An aspartate on a helix of the CATRA system-associated protein from Streptomyces meets two arginines of an antibody Fv, one from the heavy chain and one from the light. This protein is the target, and the Fv is the starting binder.

Target sequence: MSAPGASPRTPPGPDGRTALVDRILALLDYALTDWELPPHRWEKLGTSVETLIAAEAHGGEEAALRRTLVQLQLAAPDRVVPIGSVRPVRVSARHRERMNHLIHTLTPPEPPTAAPAPRSAPPDDRR

Starting Fv: VH: QVQLVQSGAEVKKPGASVKVSCKASGYTFTDDYIHWVRQAPGQGLEWMGRIYAKYGYTKYAPRLQDRVTMTRDTSTSTVYMELSSLRSEDTAVYYCARTNVSRGYTFDVWGQGTTVTVSS VL: DVVMTQSPLSLPVTLGQPASISCKSSQSSVYPWERKRFNWFQQRPGQSPRRLIYKVSNRASGVPDRFSGSGSGTDFTLKISRVEAEDVGVYYCMQQYGFFATFGQGTRLEIK

Structure prediction before any mutation:
């Protein structure tokens, strides 16, 4: 069913990017503090994190956000664990740093109203 | 003994800024989040934001994000919270609190609090 | 925005009697990992808050076994099986959704 979308004149609601980013940020933060996964799933999730960091550095695309959200949902701990699988572990220090970097990257910057100079140090680009 | 030790009380006039420090004692920051929480006299706890101490990545409460800045100095295991354009309603005790990411515990260690008084 | 609502806000209790504090979230904890972000804190008069209960039902180090926590979905409860004089203070629930933390209004426990 294709219900007609709200016209551009309807009251403000979350746009596609804002909603996707909020969902991704929530899952990343849960992953950092609560998830326990087998190491190979952390590596797959880490690959998705790096892919989105790269996509955002090159202008970003809503489709990249949607793909990453799906990958995060597929990585989530409530999947059935195969018999004989490796014990789940908490996030490693390396993956944690990269997920926090992505969280920072996806956070909207402070709007440049009448403020001419940057107010925070830039992230370390060589990392 | 793991502790968070905060800077001393401050008295400020409206429109000024205040910067409160929170120093790790008995350990050094690693992959910790440090949260800031304030409590106006006779009131409840209000979350202000957090900083990822190792690299300085921040998230702020939306009501405060245009006035609050959190920074860190990894060499001294210290984080700072600065609140600008102070108003009388910013009078509160300001706490820092740690989230131990490796153990998954939230707000497991609290600082002693810093009283900030904003008065004409 | 998530709102955490505590009930009651004031709780006078006779020494040795049980006490119960309710906390309701405006947003449901659908997934098991969401419940792991729910905590109870105690703030004694003149002191910093301290963690009592984490991950809904786990007592923090040094917390007496007369304290217990339970709940799921939107509804959480802190119970004290027998109130002692040292339990006077304000009790806060807190839940983190994503990176934002939200505290309840607090419940002031006093001895009658």
């Amino acid at each position: 069913m294709s219900a007609p979308g709200a016209s551009p004149r309807t009251p403000p609601g979350p746009d596609g990017r804002t909603a996707l980013v909020d969902r991704i940020l929530a899952l990343l933060d849960y992953a950092l503090t609560d998830w326990e996964l087998p190491p190979h799933r952390w590596e797959k999730l880490g690959t998705s994190v790096e892919t989105l960091i790269a996509a955002e550095a090159h202008g970003g695309e809503e489709a990249a956000l949607r793909r990453t959200l799906v990958q995060l949902q597929l990585a989530a701990p409530d999947r059935v664990v195969p018999i004989g699988s490796v014990r789940p572990v908490r996030v490693s220090a390396r993956h944690r740093e990269r997920m926090n970097h992505l969280i920072h990257t996806l956070t909207p910057p402070e709007p440049p109203t009448a403020a001419p100079a940057p107010r925070s140090a830039p992230p370390d680009d060589r990392r | 003994q793991v502790q968070l030790v905060q800077s001393g009380a401050e008295v400020k006039k409206p429109g000024a800024s205040v910067k409160v420090s929170c120093k790790a004692s008995g350990y050094t920051f690693t992959d910790d989040y440090i949260h800031w929480v304030r409590q106006a006299p006779g009131q409840g706890l209000e979350w202000m934001g957090r900083i990822y101490a190792k690299y300085g990545y921040t998230k702020y409460a939306p009501r405060l994000q245009d006035r609050v800045t959190m920074t860190r100095d990894t060499s001294t295991s210290t984080v700072y919270m600065e609140l600008s354009s102070l108003r009388s309603e910013d009078t509160a005790v300001y706490y820092c609190a740690r989230t131990n990411v490796s153990r998954g515990y939230t707000f497991d260690v609290w600082g002693q609090g810093t009283t900030v008084t904003v008065s004409s | 925005d998530v709102v955490m609502t505590q009930s009651p806000l004031s709780l006078p209790v006779t020494l040795g009697q049980p006490a119960s504090i309710s906390c309701k979230s405006s947003q449901s904890s659908v997934y098991p990992w969401e419940r792991k972000r729910f905590n109870w804190f105690q703030q004694r008069p003149g002191q910093s808050p301290r963690r009592l209960i984490y991950k809904v039902s786990n007592r923090a180090s040094g917390v007496p076994d007369r304290f217990s926590g339970s709940g799921s979905g939107t509804d959480f409860t802190l119970k004290i099986s027998r109130v002692e004089a040292e339990d006077v203070g304000v009790y806060y629930c807190m839940q983190q959704y994503g990176f934002f933390a939200t505290f309840g209004q607090g419940t002031r426990l006093e001895i009658k």

Nothing here has been measured: structures and outcomes alike are computed predictions. Numbering is sequential along each chain and follows no antibody scheme. Binder residues are labelled heavy or light. Each step mutates the incumbent, the best design so far.

## Step 1: heavy 55, light 99

With heavy tyrosine 55 to arginine and light phenylalanine 99 to arginine, the Fv should bind far less avidly than the starting design, which remains the incumbent. The tyrosine only grazes target Glu97, whereas the phenylalanine rests on target Leu25. The variant cannot be placed reliably on the target. A charge beside that leucine is a plausible cause, although the two mutations are not separated.

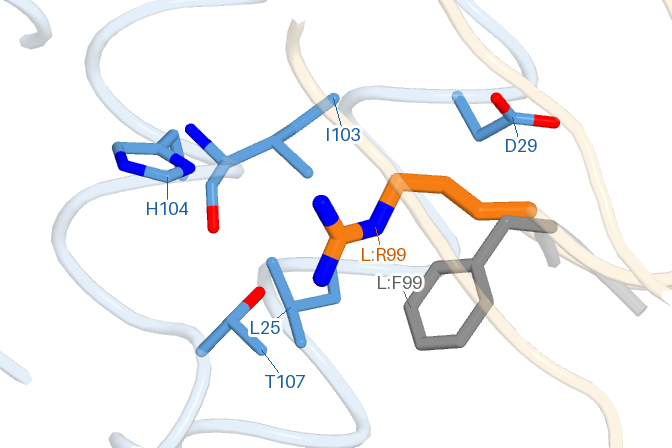
Light phenylalanine 99 to arginine, laid onto the earlier pose, with the old side chain gray, the new one orange, and target residues including Leu25, Asp29 and Ile103 blue. Only one of the repeated predictions is pictured each time, with dashes for its possible hydrogen bonds; the text counts only contacts that most of the models share.

## Step 2: heavy 55 and 102

Predicted binding improves with heavy tyrosine 55 to glutamate and heavy serine 102 to glutamate. The serine merely brushes target Arg90. In a shifted pose, heavy Glu102 makes a backbone hydrogen bond to that residue and lies against target Arg96, a basic neighbourhood that may suit an acid. Heavy position 55 trades faint contact with target Glu97 for equally faint contact with target Asn100 and His104. Both mutations enter the incumbent.

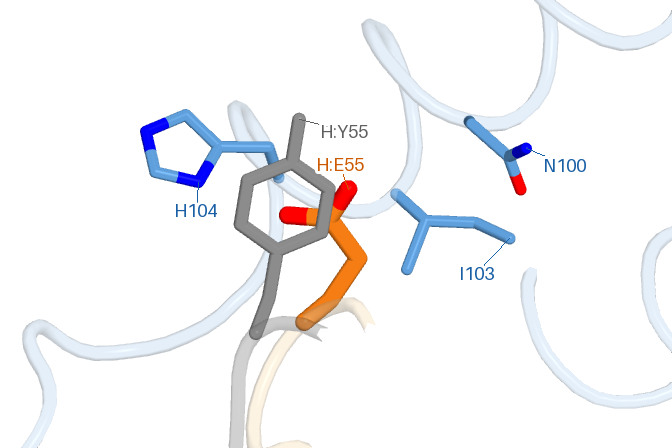
Heavy tyrosine 55 to glutamate near target Asn100, Ile103 and His104, with the old binder laid onto the new pose.

## Step 3: heavy 52, 102 and 104, light 98

This variant combines heavy tyrosine 52 to leucine, heavy glutamate 102 to threonine, heavy glycine 104 to serine and light glycine 98 to serine. Modelled with the target, it seems a much weaker binder and is dropped. In the incumbent, heavy Tyr52 hydrogen-bonds to target Asn100, while heavy Glu102 and light Gly98 make backbone hydrogen bonds to target Arg90 and Tyr30, respectively. Leucine cannot replace the tyrosine's hydroxyl, but without a dependable pose the loss cannot be apportioned.

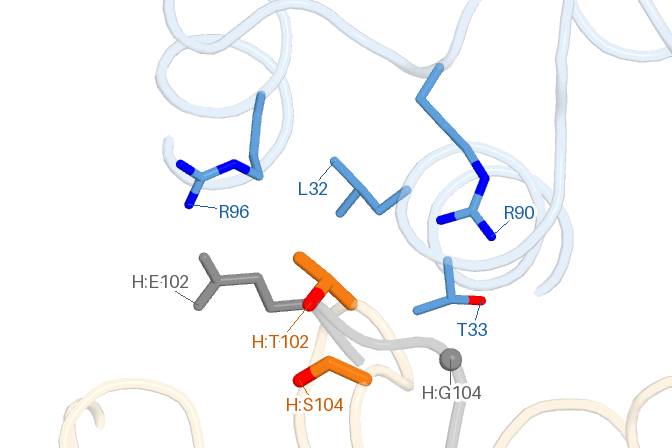
Heavy glutamate 102 to threonine and glycine 104 to serine, with target Leu32, Thr33, Arg90 and Arg96.

## Step 4: light 37 and 98

Light arginine 37 to serine and light glycine 98 to asparagine should leave the Fv binding far less avidly than the incumbent, which stays. The arginine forms salt bridges with target Asp29 and Asp34, hydrogen-bonds to the backbone of the former and leans on target Tyr30. No convincing complex emerges. Serine has neither the reach nor the charge to span two carboxylates, which probably contributes.

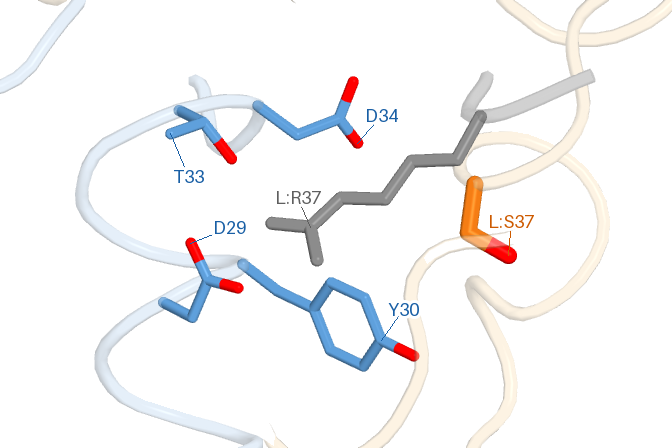
Light arginine 37 to serine among target Asp29, Tyr30, Thr33 and Asp34.

## Step 5: heavy 101 and 104

Computed binding is severely impaired by heavy valine 101 to tyrosine with heavy glycine 104 to serine, and neither is kept. The valine fits against target Leu32 and Thr33 and makes a backbone hydrogen bond to target Arg90. The glycine skims target Thr33 and Arg90. Enlarging both may crowd this stretch of CDR-H3, though the variant's placement is too uncertain to show it.

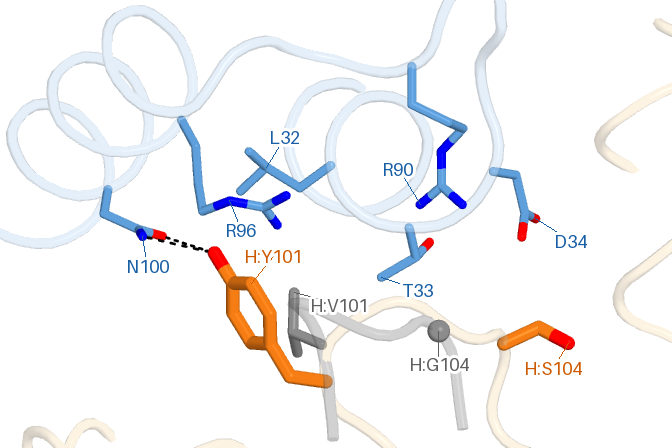
Heavy valine 101 to tyrosine and glycine 104 to serine near target Leu32, Thr33, Arg90 and Arg96.

## Step 6: heavy 55, light 98

With heavy glutamate 55 back to tyrosine and light glycine 98 to leucine, the modelled Fv appears a weaker binder, so the incumbent stands. Both new side chains find partners, the tyrosine in target Glu97 and the leucine in target Ala26. However, light position 98 loses its backbone hydrogen bond to target Tyr30, and in the altered pose heavy Glu102 lets go of target Arg90 and Arg96. The added packing apparently fails to repay these losses.

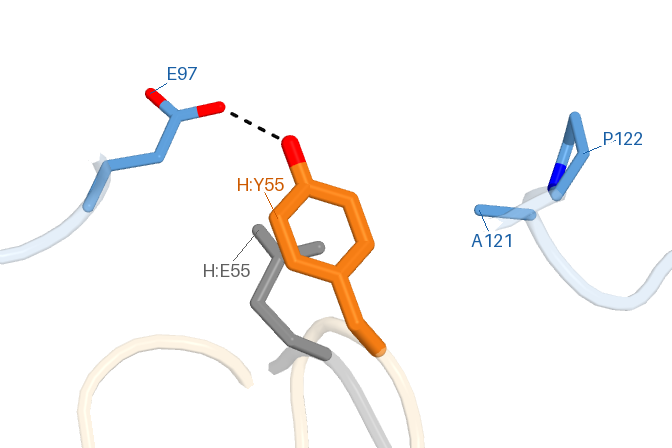
Heavy glutamate 55 to tyrosine with target Glu97, Ala121 and Pro122, the old binder laid onto the new pose.

## Step 7: heavy 101 and 103

The Fv with heavy valine 101 to leucine and heavy arginine 103 to lysine should bind more avidly than the incumbent, and replaces it. Leucine keeps the backbone hydrogen bond to target Arg90 but settles against target Arg96 instead of Leu32 and Thr33. The lysine, like the arginine before it, hardly reaches target Arg90.

As the pose moves, heavy Tyr33 and Tyr57 close onto target Asn100, and heavy Tyr33 takes over the hydrogen bond from heavy Tyr52. This tyrosine cluster may outweigh the packing lost elsewhere, including that of heavy Glu102 against target Arg96.

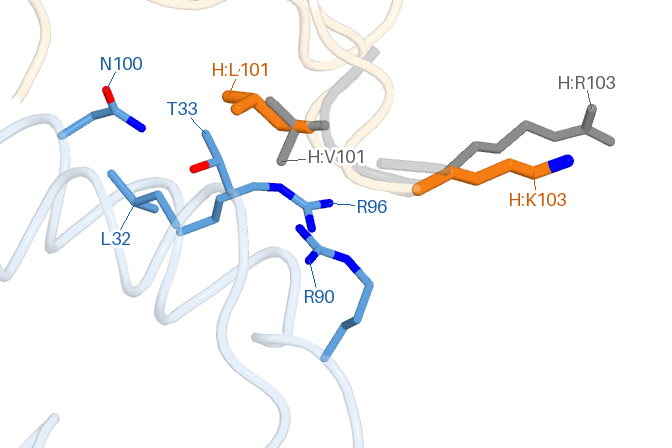
Heavy valine 101 to leucine and arginine 103 to lysine near target Leu32, Thr33, Arg90 and Arg96, the old binder laid onto the new pose.

## Step 8: heavy 59 and 106, light 29 and 96

The mutations are heavy lysine 59 to asparagine, heavy threonine 106 to leucine, light serine 29 to leucine and light glutamine 96 to asparagine. Predicted binding is improved, and all four join the incumbent. Heavy Leu106 rests against target Thr33, where its predecessor has no steady partner. Heavy position 59 gives up a hydrogen bond and packing with target Thr107, light position 96 loses marginal contacts, and light position 29 has no lasting contact in either form. The new nonpolar contact may help, but the contacts explain the gain only partly.

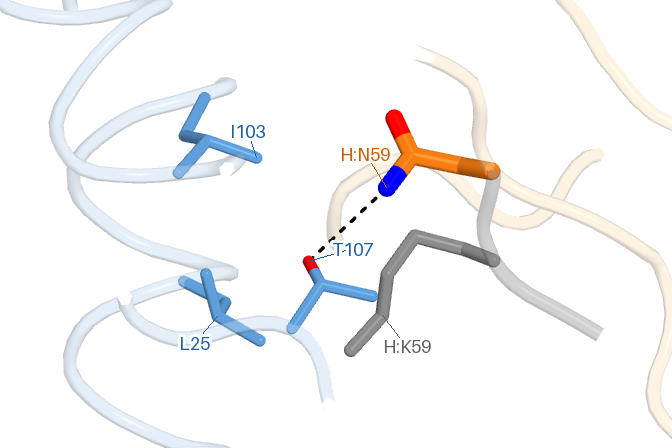
Heavy lysine 59 to asparagine with target Leu25, Ile103 and Thr107.

## Step 9: heavy 50 and 103

Modelled with heavy arginine 50 to alanine and heavy lysine 103 to aspartate, the Fv looks a far weaker binder, and the incumbent is retained. No trustworthy pose results. Alanine removes a salt bridge to target Asp29, while the lysine has only a glancing contact with target Arg90 to lose, so the missing bridge is the likelier cause.

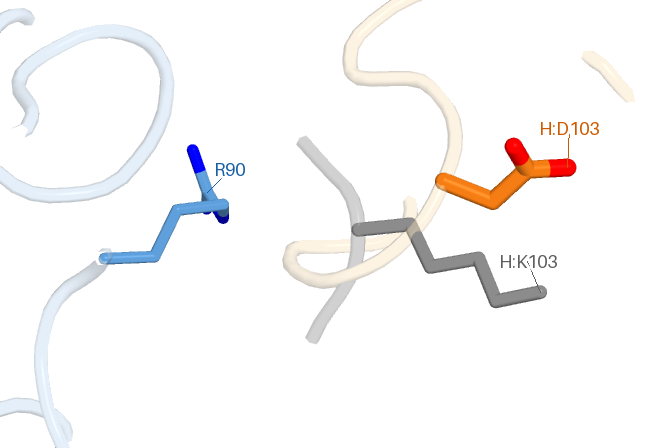
Heavy lysine 103 to aspartate beside target Arg90, laid onto the earlier pose.

## Step 10: heavy 31, 52, 103 and 106

Four heavy mutations, aspartate 31 to tryptophan, tyrosine 52 to leucine, lysine 103 to tryptophan and leucine 106 to glutamine, should make binding far less avid. None is carried forward. In the incumbent, heavy Asp31 pairs with target Arg96, heavy Tyr52 covers target Asn100, and heavy Leu106 meets target Thr33. Disturbing all of these while adding two bulky indoles may be why the variant has no well-defined pose.

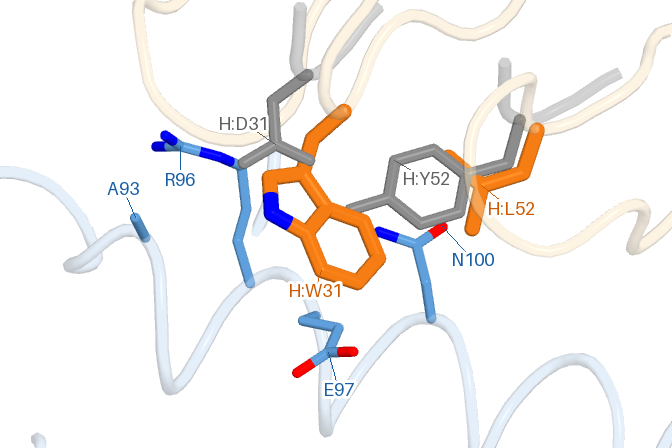
Heavy aspartate 31 to tryptophan and tyrosine 52 to leucine, laid onto the earlier pose near target Ala93, Arg96, Glu97 and Asn100.

## Step 11: heavy 52 and 101

Expected binding is greatly impaired by heavy tyrosine 52 to glycine with heavy leucine 101 back to valine, leaving the incumbent in place. Glycine offers target Asn100 no ring, and the valine returns to target Thr33. In the rearranged complex, heavy Asp31 parts from target Arg96 and heavy Tyr33 loses its hydrogen bond to target Asn100. New salt bridges, from heavy Glu102 to target Arg96 and from light Lys36 to target Asp34, seem unable to compensate.

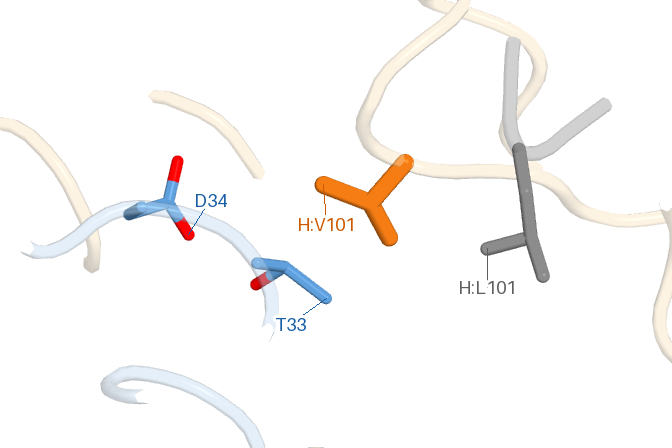
Heavy leucine 101 to valine near target Thr33 and Asp34, the old binder laid onto the new pose.

## Step 12: heavy 59, light 37

The variant with heavy asparagine 59 to aspartate and light arginine 37 to tyrosine seems, as modelled, a much weaker binder and is set aside. The asparagine only brushes target Ile103 and Thr107, but the arginine bridges target Asp29 and Asp34. No reliable complex is obtained. Both mutations make the Fv more negative, which may sit poorly with those aspartates.

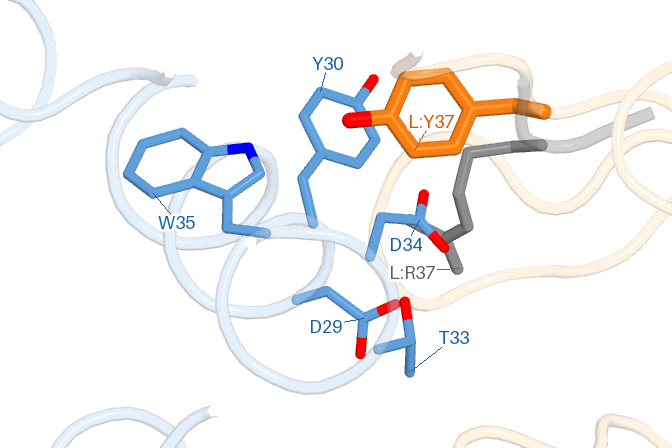
Light arginine 37 to tyrosine, laid onto the earlier pose among target Asp29, Tyr30, Asp34 and Trp35.

## Step 13: heavy 31, 52, 57 and 58

With the heavy mutations aspartate 31 to threonine, tyrosine 52 to alanine, tyrosine 57 to phenylalanine and threonine 58 to aspartate, the Fv should bind far less avidly. The incumbent holds. The first two mutations forfeit contact with target Arg96 and Asn100. Heavy Phe57 still meets target Asn100, but loses the tyrosine's hydrogen bond to target His101 and its packing against target His101 and His104. Heavy Asp58 scarcely reaches the latter.

The pose changes, and although heavy Glu55 now pairs with target Arg96, heavy Tyr33 leaves target Asn100. The breakup of the tyrosine cluster probably contributes to the loss.

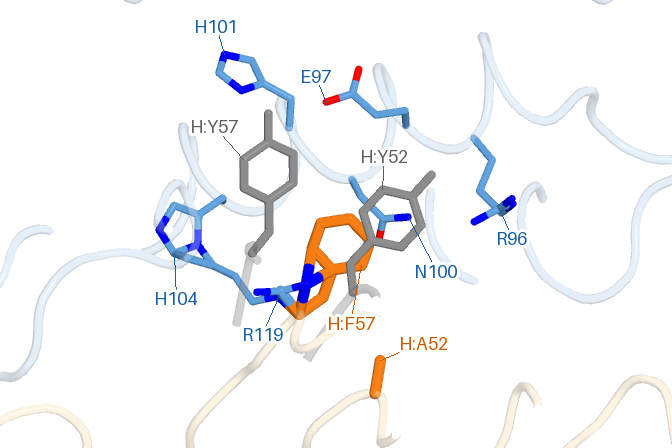
Heavy tyrosine 57 to phenylalanine and tyrosine 52 to alanine, with target Arg96, Asn100, His101 and His104.

## Step 14: heavy 33, light 99

Predicted binding is sharply impaired by heavy tyrosine 33 to threonine with light phenylalanine 99 to tyrosine, and both are discarded. Threonine is probably too short to reproduce the tyrosine's packing and hydrogen bond with target Asn100. The light mutation adds a hydroxyl to a ring lying against nonpolar target Leu25 and Ile103. Either could hurt, and there is no credible pose to decide between them.

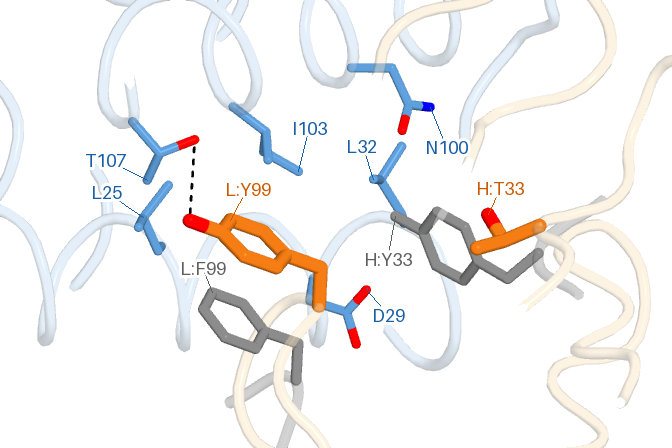
Light phenylalanine 99 to tyrosine and heavy tyrosine 33 to threonine near target Leu25, Asp29, Asn100 and Ile103.

## Step 15: heavy 29, 59 and 102, light 37

Heavy phenylalanine 29 to isoleucine, heavy asparagine 59 to lysine, heavy glutamate 102 to serine and light arginine 37 to tyrosine give what appears in the model to be a weaker binder. The incumbent is unchanged. Light Tyr37 lacks the salt bridges to target Asp29 and Asp34, but in a shifted pose it lies against target Ala26 and Tyr30 and hydrogen-bonds to the alanine's backbone. Heavy Ser102 loses the backbone bond to target Arg90, and heavy position 29 remains without a steady contact.

Meanwhile, heavy Lys59 recovers target Thr107 and light Lys55 pairs with target Asp34. These compensations may explain why the same light tyrosine accompanies a milder loss than in step 12.

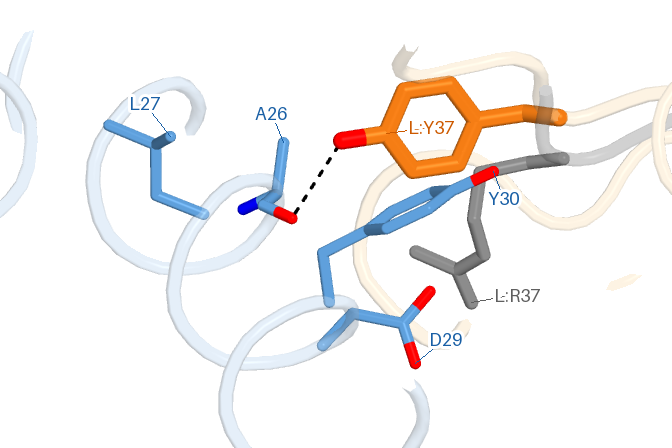
Light arginine 37 to tyrosine with target Ala26, Leu27, Asp29 and Tyr30, the old binder laid onto the new pose.

## Step 16: heavy 50, light 55

The Fv with heavy arginine 50 to isoleucine and light lysine 55 to threonine should bind far less avidly than the incumbent, which is kept. The variant finds no dependable pose. Because the lysine has no steady target contact in the incumbent, suspicion again falls on the lost salt bridge to target Asp29.

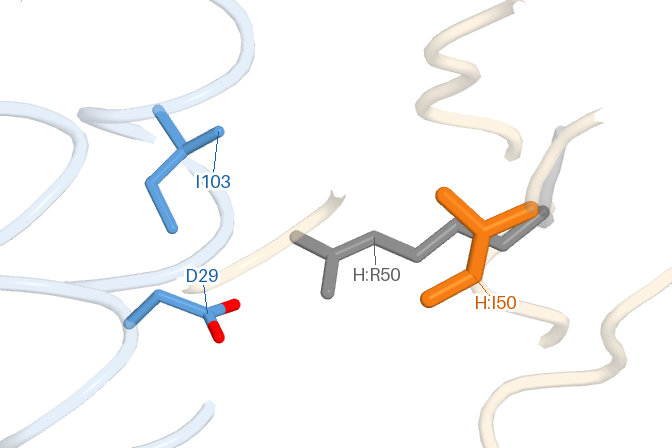
Heavy arginine 50 to isoleucine, laid onto the earlier pose beside target Asp29 and Ile103.

## The resulting design

The best design is the incumbent from step 8, predicted to bind far better than the start, with a confidently modelled interface. It carries heavy Glu55, Asn59, Leu101, Glu102, Lys103 and Leu106, together with light Leu29 and Asn96.

Final Fv: VH: QVQLVQSGAEVKKPGASVKVSCKASGYTFTDDYIHWVRQAPGQGLEWMGRIYAKEGYTNYAPRLQDRVTMTRDTSTSTVYMELSSLRSEDTAVYYCARTNLEKGYLFDVWGQGTTVTVSS VL: DVVMTQSPLSLPVTLGQPASISCKSSQSLVYPWERKRFNWFQQRPGQSPRRLIYKVSNRASGVPDRFSGSGSGTDFTLKISRVEAEDVGVYYCMQNYGFFATFGQGTRLEIK

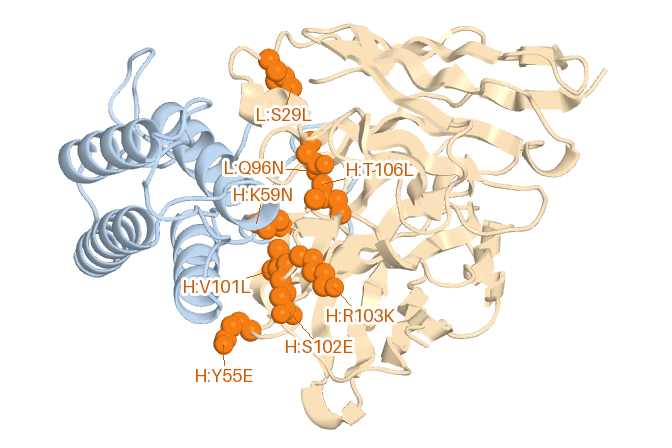
The whole final complex, with the target pale blue, the binder pale orange and side chains that differ from the start as orange spheres.

## What the target asks of a binder

Every step changes several residues, so preferences at single positions are inferences. The predictions favor complementary charge: arginines at heavy 50 and light 37 facing target Asp29, the light arginine also reaching target Asp34, and an aspartate at heavy 31 facing target Arg96. They favor tyrosines at heavy 33, 52 and 57 around target Asn100, and a nonpolar phenylalanine at light 99 against target Leu25 and Ile103. Light Trp33 lies against target Tyr30, Trp35, Ala76 and Pro77, though no mutation tests it.

In CDR-H3, the favored combination has leucines at heavy 101 and 106, meeting target Arg96 and Thr33, and a glutamate at heavy 102. Heavy 101 and 102 both make backbone hydrogen bonds to target Arg90.

The predictions argue against neutralizing either arginine at target Asp29, shrinking the clustered tyrosines, adding polarity at light 99, or enlarging the glycines at heavy 104 and light 98. They favor gains made with this core intact, since new contacts elsewhere do not make up for its disruption in any variant modelled.